The target is the RNA-binding protein KhpA from Clostridia: MSELVLFIAKSLVDNPDAVSVETKQDGDYTVIELHVAEGDMGKVIGKQGRIAKAIRTVVKAASVRENKKYMVEIA

The starting nanobody, numbered sequentially along its chain, is: QVQLVESGGGLVQAGGSLRLSCAASGSIGDDDFMGWYRQAPGKQRELVAAIDRGIIIIYADSVKGRFTISRDNAKNTVYLQMNSLKPGDTAVYYCNLLMFYDDDEYDYWGQGTQVTVSS

A model of the two together, with the target as the first chain:
Amino acid sequence: MSELVLFIAKSLVDNPDAVSVETKQDGDYTVIELHVAEGDMGKVIGKQGRIAKAIRTVVKAASVRENKKYMVEIA
Amino acid sequence: QVQLVESGGGLVQAGGSLRLSCAASGSIGDDDFMGWYRQAPGKQRELVAAIDRGIIIIYADSVKGRFTISRDNAKNTVYLQMNSLKPGDTAVYYCNLLMFYDDDEYDYWGQGTQVTVSS
Repeated sequence: MSELVLFIAKSLVDNPDAVSVETKQDGDYTVIELHVAEGDMGKVIGKQGRIAKAIRTVVKAASVRENKKYMVEIA
Repeated sequence: QVQLVESGGGLVQAGGSLRLSCAASGSIGDDDFMGWYRQAPGKQRELVAAIDRGIIIIYADSVKGRFTISRDNAKNTVYLQMNSLKPGDTAVYYCNLLMFYDDDEYDYWGQGTQVTVSS
């Protein structure tokens, strides 16, 4: 799951080399910690919101298909 | 028509804590974000934290580990717990709702609340 989130983020930001991902467990949730360059943060949530929308779509589908709980924390 | 009712803010000493609240009127979709931006004098408004309905949480690097955003979906209310406050956190904090309809997006803003952190 984290590799797919990483791929999506790298495909959509201006600074793909600054993108990294880590995974941790928080109770029942697998938390995917995504880091982007500060200048790319506007693209995550911004007026087009393409990164957040793409990640949400994939994470929702994976959560249902795998019967797992995922959360994405972006910084 | 969406209205944002925000509360909290004030003056605290460095190392202190504050909790901001923002309640949205109306219906909010699964993809919509609520959160806070802040603007200090002479600086651009910057994202602080945002949350959707429970999958994605976003933090600015400068606040990660110190601030926690949470959401009560039944009340359409978001909370920002601000711990370990620093003078650099001094700013006007604006509640934001980013709504998505089809391929369009719409921003709604609160009136802003002052947070002042003294040393």

Every structure and binding effect here is computed, so however plausible, none is a measurement.

Would I regret ordering D30L, I56E, I58R and E105D together? In CDR2, the binder's I56 rests on target A52, R56 and I74, and its I58 on target M41, I45 and I74. Binder E105 holds the target's G46–Q48 loop, while D30 only grazes the target.

Probably: predicted binding is far worse, with no reliable pose. Putting two charges on a largely hydrophobic surface is a likely cause, though the four substitutions can't be separated.

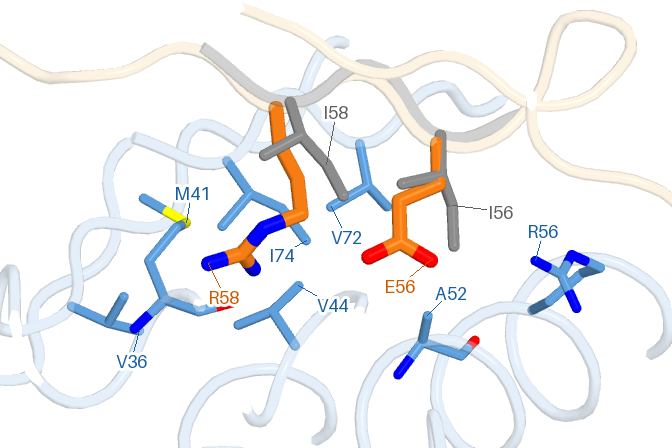
I56E and I58R laid onto the earlier pose near target M41, R56 and I74, with old side chains gray, new ones orange and target residues blue. Throughout, dashed lines are the polar contacts of just the one model drawn; some don't hold up in repeat predictions, and the text doesn't count them.

How would a binder carrying D31L, D52F, G54Y and D107S fare? Its D31 and D52 both form salt bridges with target R56, G54 brushes target M71, and D107 has no lasting contact.

It is predicted to fare far worse than the start, and no convincing complex emerges. I suspect the removal of both acidic partners of target R56.

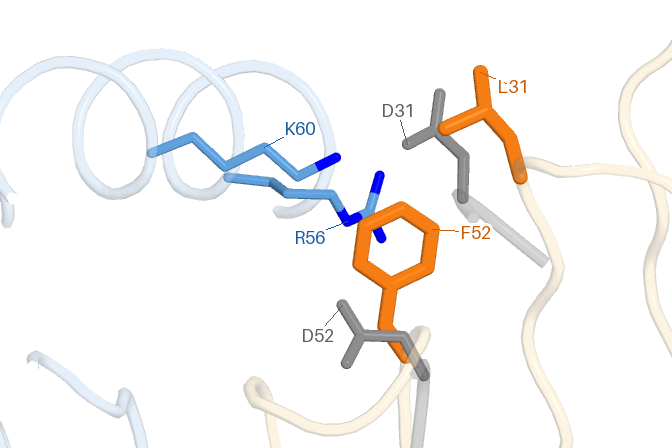
D31L and D52F laid onto the earlier pose beside target R56 and K60.

Does G54E make binding tighter or looser? This CDR2 glycine has no side chain and only skims target M71.

Tighter, the prediction says, and this mutant becomes the working design. The glutamate lies against target R56 and K60 and forms salt bridges with both. Two neighboring binder isoleucines each give up a contact, but matching this basic patch apparently outweighs that.

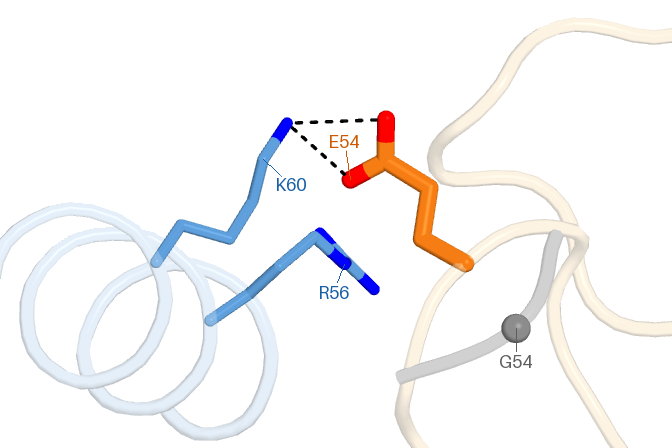
G54E with target R56 and K60.

Would D31N with D52Y strengthen binding? Both binder aspartates pair with the charge of target R56.

No, it is expected to weaken. The tyrosine settles against target A52, K53 and R56, while the asparagine hardly reaches the target. Both salt bridges vanish, and binder R53 ends up close to the like-charged target R56. The added packing seems a poor trade for charge pairing.

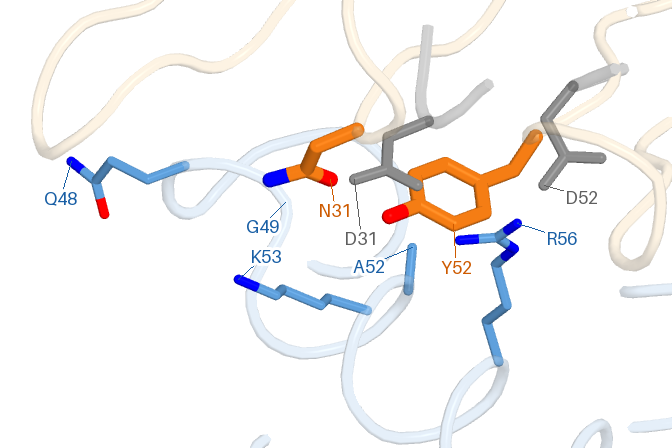
D52Y and D31N with target Q48, A52, K53 and R56.

Is F100T positive, negative or null for affinity? The binder's F100, in CDR3, leans on target Q48 and G49.

Null, by prediction, so the working design keeps F100. Threonine makes no stable contact, which suggests that the phenyl ring's packing on this loop is worth little.

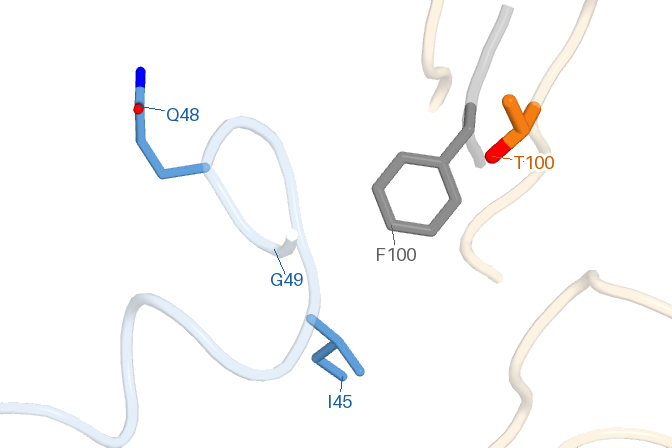
F100T near target I45, Q48 and G49.

Is Y59P an order I'd regret? Binder Y59 lies against target E73 and makes a backbone hydrogen bond with target I74.

Probably, since modelled binding is far worse and the pose becomes uncertain. CDR2 pairs with a target strand here, backbone to backbone. Proline lacks an amide hydrogen and fits strands poorly, so it plausibly disrupts that pairing.

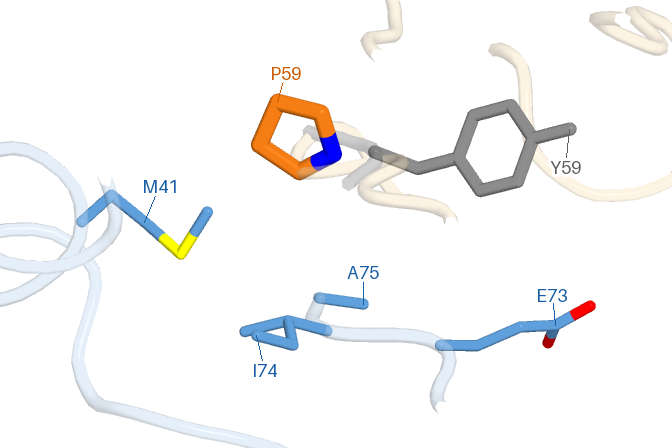
Y59P with target E73, I74 and A75.

Were the binder to carry D31S, D52S, I55V and D103A, how would it compare? Its D31 and D52 bridge to target R56. Its I55 touches target R56, V59 and M71 and pairs with the V72 backbone, and its D103 has a backbone hydrogen bond to target Q48.

Far worse than the working design, according to the prediction. There is no trustworthy pose to inspect, but target R56 again loses two acidic partners, which may account for much of the drop.

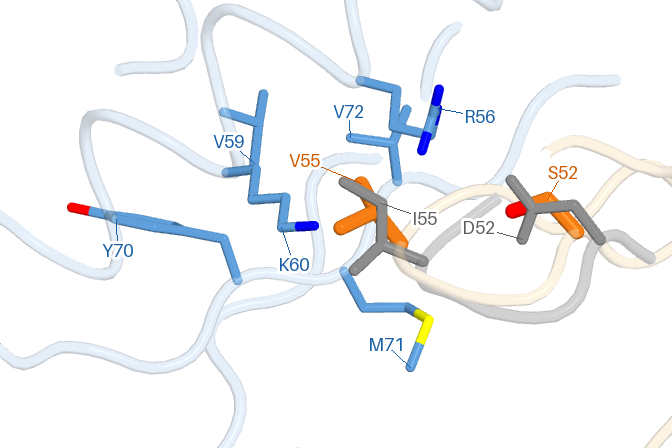
I55V and D52S with target R56, V59, M71 and V72.

Does D52H alone bind more tightly or more loosely? It replaces the CDR2 aspartate that pairs with target R56.

Far more loosely in the model, with no dependable pose. This isolates binder position 52 as important, presumably because a bulkier, mostly neutral histidine can't stand in for a carboxylate beside arginine.

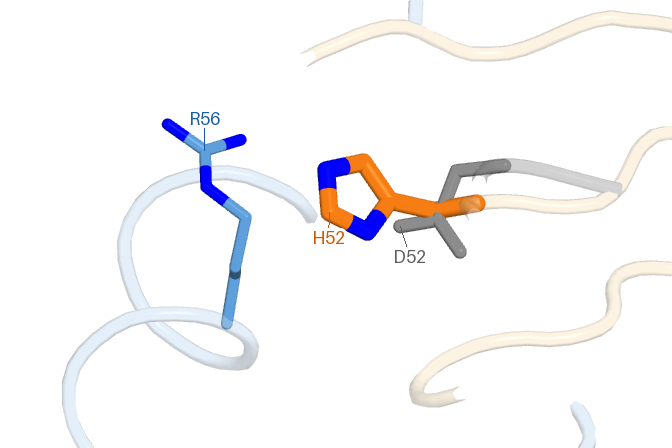
D52H beside target R56.

Would I55V, I56L, Y59R and F100L make binding stronger? Binder I55 sits on target R56, V59 and M71, I56 on target A52 and R56, Y59 on target E73, and F100 on target Q48 and G49.

No, computed binding weakens sharply. The arginine gains a salt bridge with target E73, and the backbone pairing survives. However, V55 loses target M71, L56 shifts from target R56 toward V72 and I74, and L100 lets go of the loop. Thinner packing around target R56 may matter, though no single substitution can be blamed.

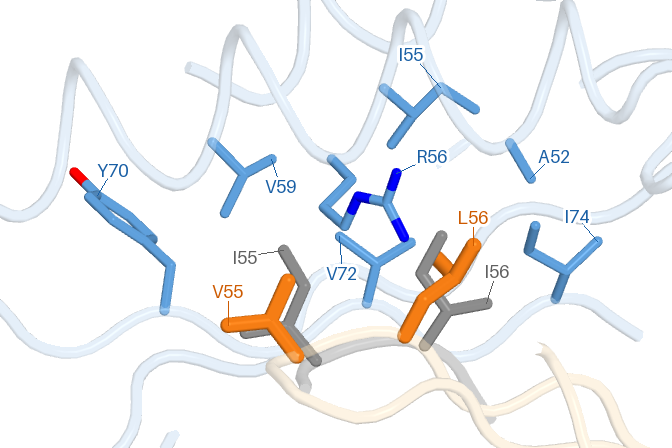
I55V and I56L with target A52, R56, V59, V72 and I74.

How should we rate I56W with F100M: positive, negative or null? The binder's I56 nestles against target A52 and R56, and its F100 against target Q48 and G49.

Strongly negative for predicted affinity, leaving no credible pose. Since position 100 tolerates threonine, the likelier problem is a tryptophan too large for the space at 56.

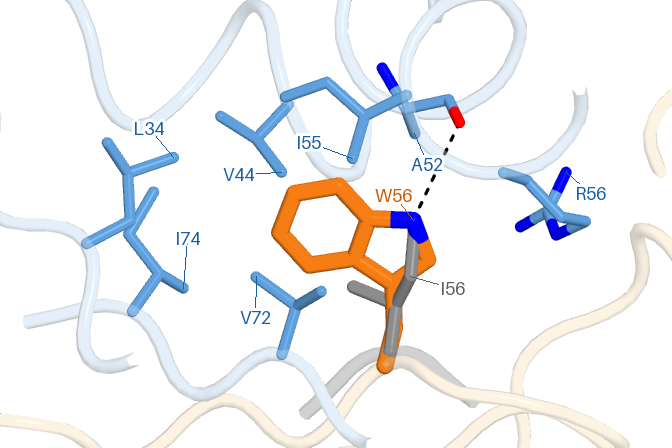
I56W among target V44, A52, R56, V72 and I74.

Would I be sorry to have ordered A50W? This small CDR2 alanine only just reaches target I45.

Probably, as predicted binding gets worse. The tryptophan does pack against target I45, but binder L98 loses that same contact, I58 loses target M41, and F100 loses target G49. The big ring seems to displace its neighbors.

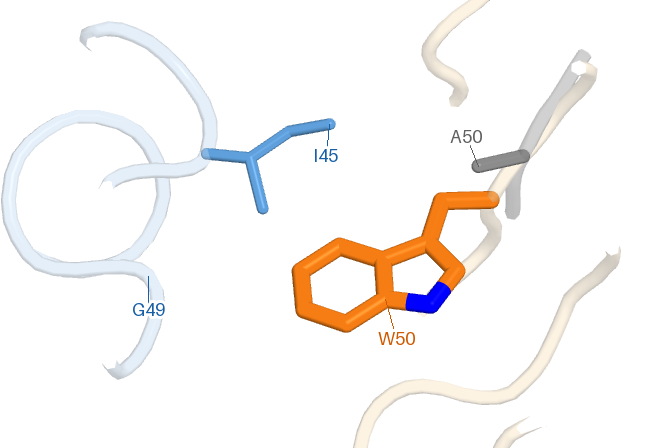
A50W with target I45 and G49.

How would the binder do with D31E and F100Y? Its D31, in CDR1, forms a salt bridge with target R56, and its F100 covers target Q48 and G49.

The prediction is better, and both substitutions join the working design. E31 keeps the salt bridge, while Y100 keeps the packing and adds a hydrogen bond to the backbone of target I45. That bond is an appealing explanation, but glutamate's longer reach could also contribute.

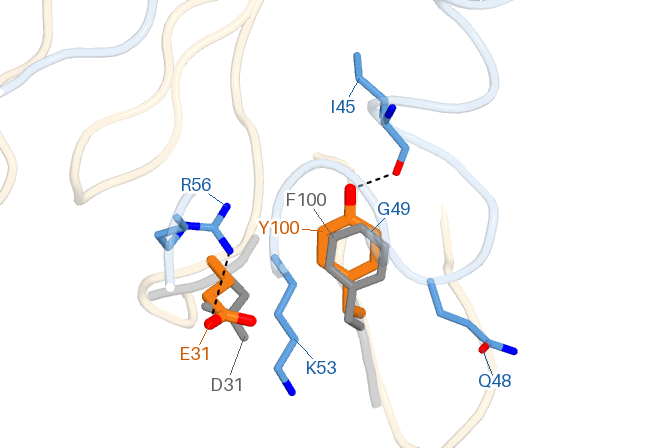
F100Y and D31E with target I45, Q48, G49, K53 and R56.

Does D52G tighten or loosen the grip? The binder's aspartate still pairs with target R56, now alongside its E31 and E54.

It loosens the predicted grip. Glycine makes no lasting contact, and binder E54 and I55 stop packing against target R56. Glycine adds no bulk, so the trouble with replacing D52 probably includes losing the carboxylate itself.

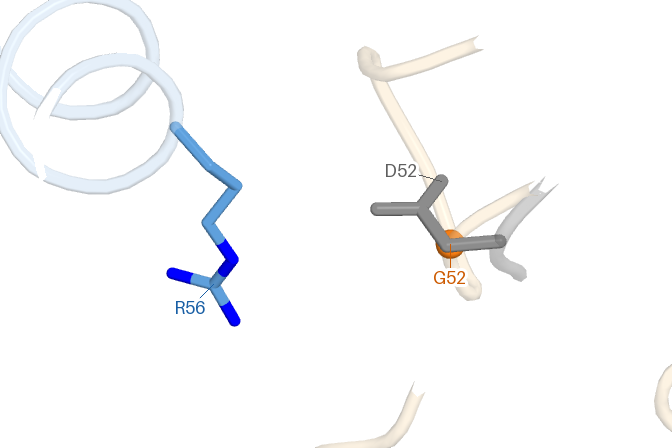
D52G next to target R56.

If the binder carried E105Q, would binding get stronger? This CDR3 glutamate touches target G46 and hydrogen-bonds to the backbone of target Q48.

No, it is expected to stay about the same, and the working design is unchanged. Glutamine keeps both contacts and adds a hydrogen bond to the backbone of target K47. The position appears not to need a charge.

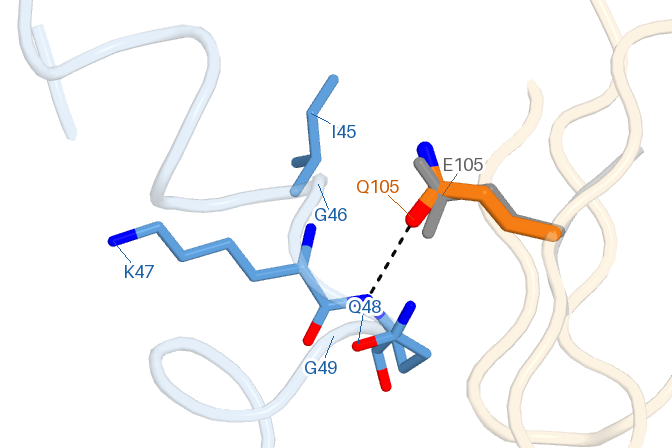
E105Q along target G46, K47 and Q48.

Is I56T a plus, a minus or neither? In the working design, binder I56 packs against target R56.

A minus for computed affinity. Threonine barely reaches target R56 and V72, and binder E54 loses its salt bridge with target R56. The isoleucine may help hold that arginine in place in a way the smaller, polar threonine can't.

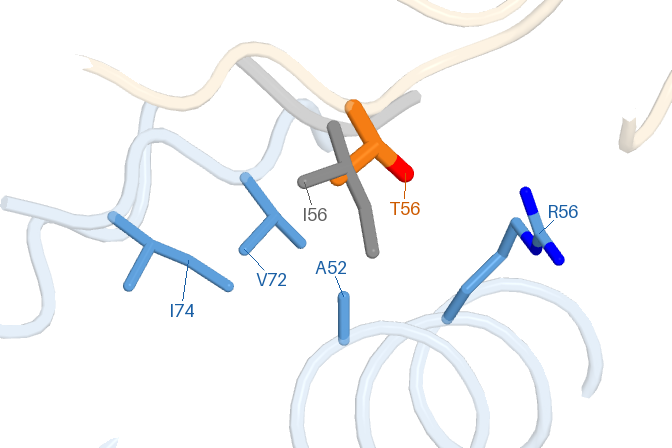
I56T with target A52, R56, V72 and I74.

Would I regret an order for I55K, Y59I, D103L and E105T? Binder I55 contacts target R56, V59 and M71, and Y59 pairs with the backbone of target I74. Binder D103 and E105 both hydrogen-bond to target Q48.

Probably: the model has binding much worse. The strand pairing persists and I59 touches target E73, but K55 loses target R56 and V59. L103 disengages, T105 merely rests on target K47, and binder Y100 loses its hydrogen bond. A lysine beside a basic patch and a looser hold on the loop could both contribute.

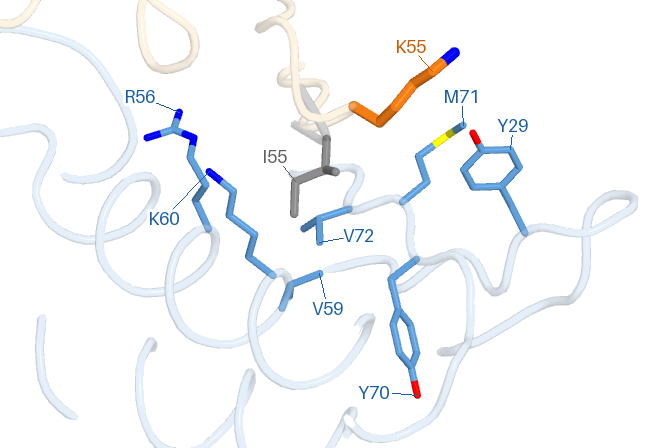
I55K near target R56, V59, K60 and M71.

How would a mutant with I58L, L98T, Y101A and E105Q fare? Binder I58 sits on target M41 and I45, and L98 on target I45. Binder Y101 has no steady partner, and E105 engages target G46 and Q48.

Better than the working design, by prediction, so all four are kept. L58 adds target V44 to its packing, T98 and Q105 preserve their predecessors' contacts, and binder Y100 now also packs against target I45. Binder D103 loses its bond to target Q48, and binder E46 comes near the like-charged target E38. E105Q alone makes little difference, so a closer hydrophobic fit may explain the gain, but no mutant isolates it.

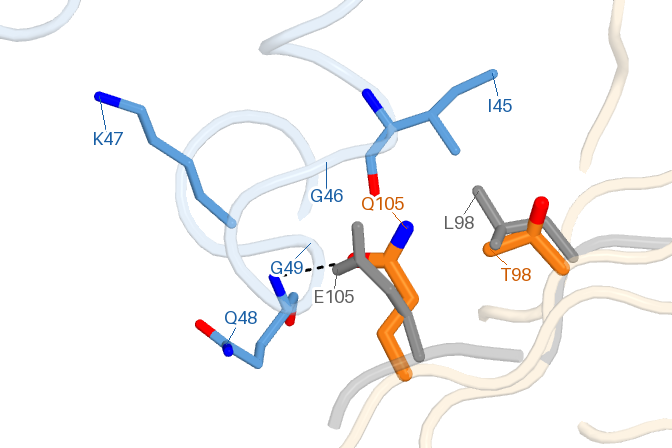
E105Q and L98T with target I45, G46, K47 and Q48.

The best design overall carries D31E, G54E, I58L, L98T, F100Y, Y101A and E105Q. It has a confidently modelled interface and is predicted to bind far better than the start: QVQLVESGGGLVQAGGSLRLSCAASGSIGDEDFMGWYRQAPGKQRELVAAIDREIIILYADSVKGRFTISRDNAKNTVYLQMNSLKPGDTAVYYCNLTMYADDDQYDYWGQGTQVTVSS

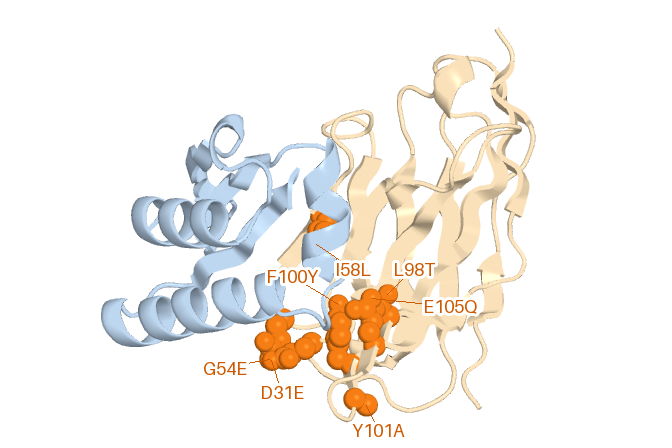
The final complex, with the target pale blue, the binder pale orange and side chains that differ from the start as orange spheres.

So what does KhpA want from a binder? The predictions favor acidic side chains around target R56: aspartate at binder position 52, glutamate at 54, which also reaches target K60, and an acid at 31, where the final glutamate also reaches target K53. Every mutant that replaces D52 does worse.

They also favor a CDR2 strand whose positions 55, 57 and 59 pair with the backbone of target V72 and I74. Isoleucine remains the best-supported choice at binder 55 and 56, though 55 is only ever changed alongside other positions. An aliphatic residue at binder 58 suits target M41, V44 and I45. Along the target's I45–G49 stretch, the favored design offers hydrogen bonds to the backbone from tyrosine at 100 and glutamine at 105, where glutamate does about as well.

The predictions argue against stripping acids from around target R56, proline at binder 59, tryptophan at 50 and threonine at 56. Less directly, from combined substitutions, they also discourage great bulk at 56 and charged side chains at 55, 56 or 58.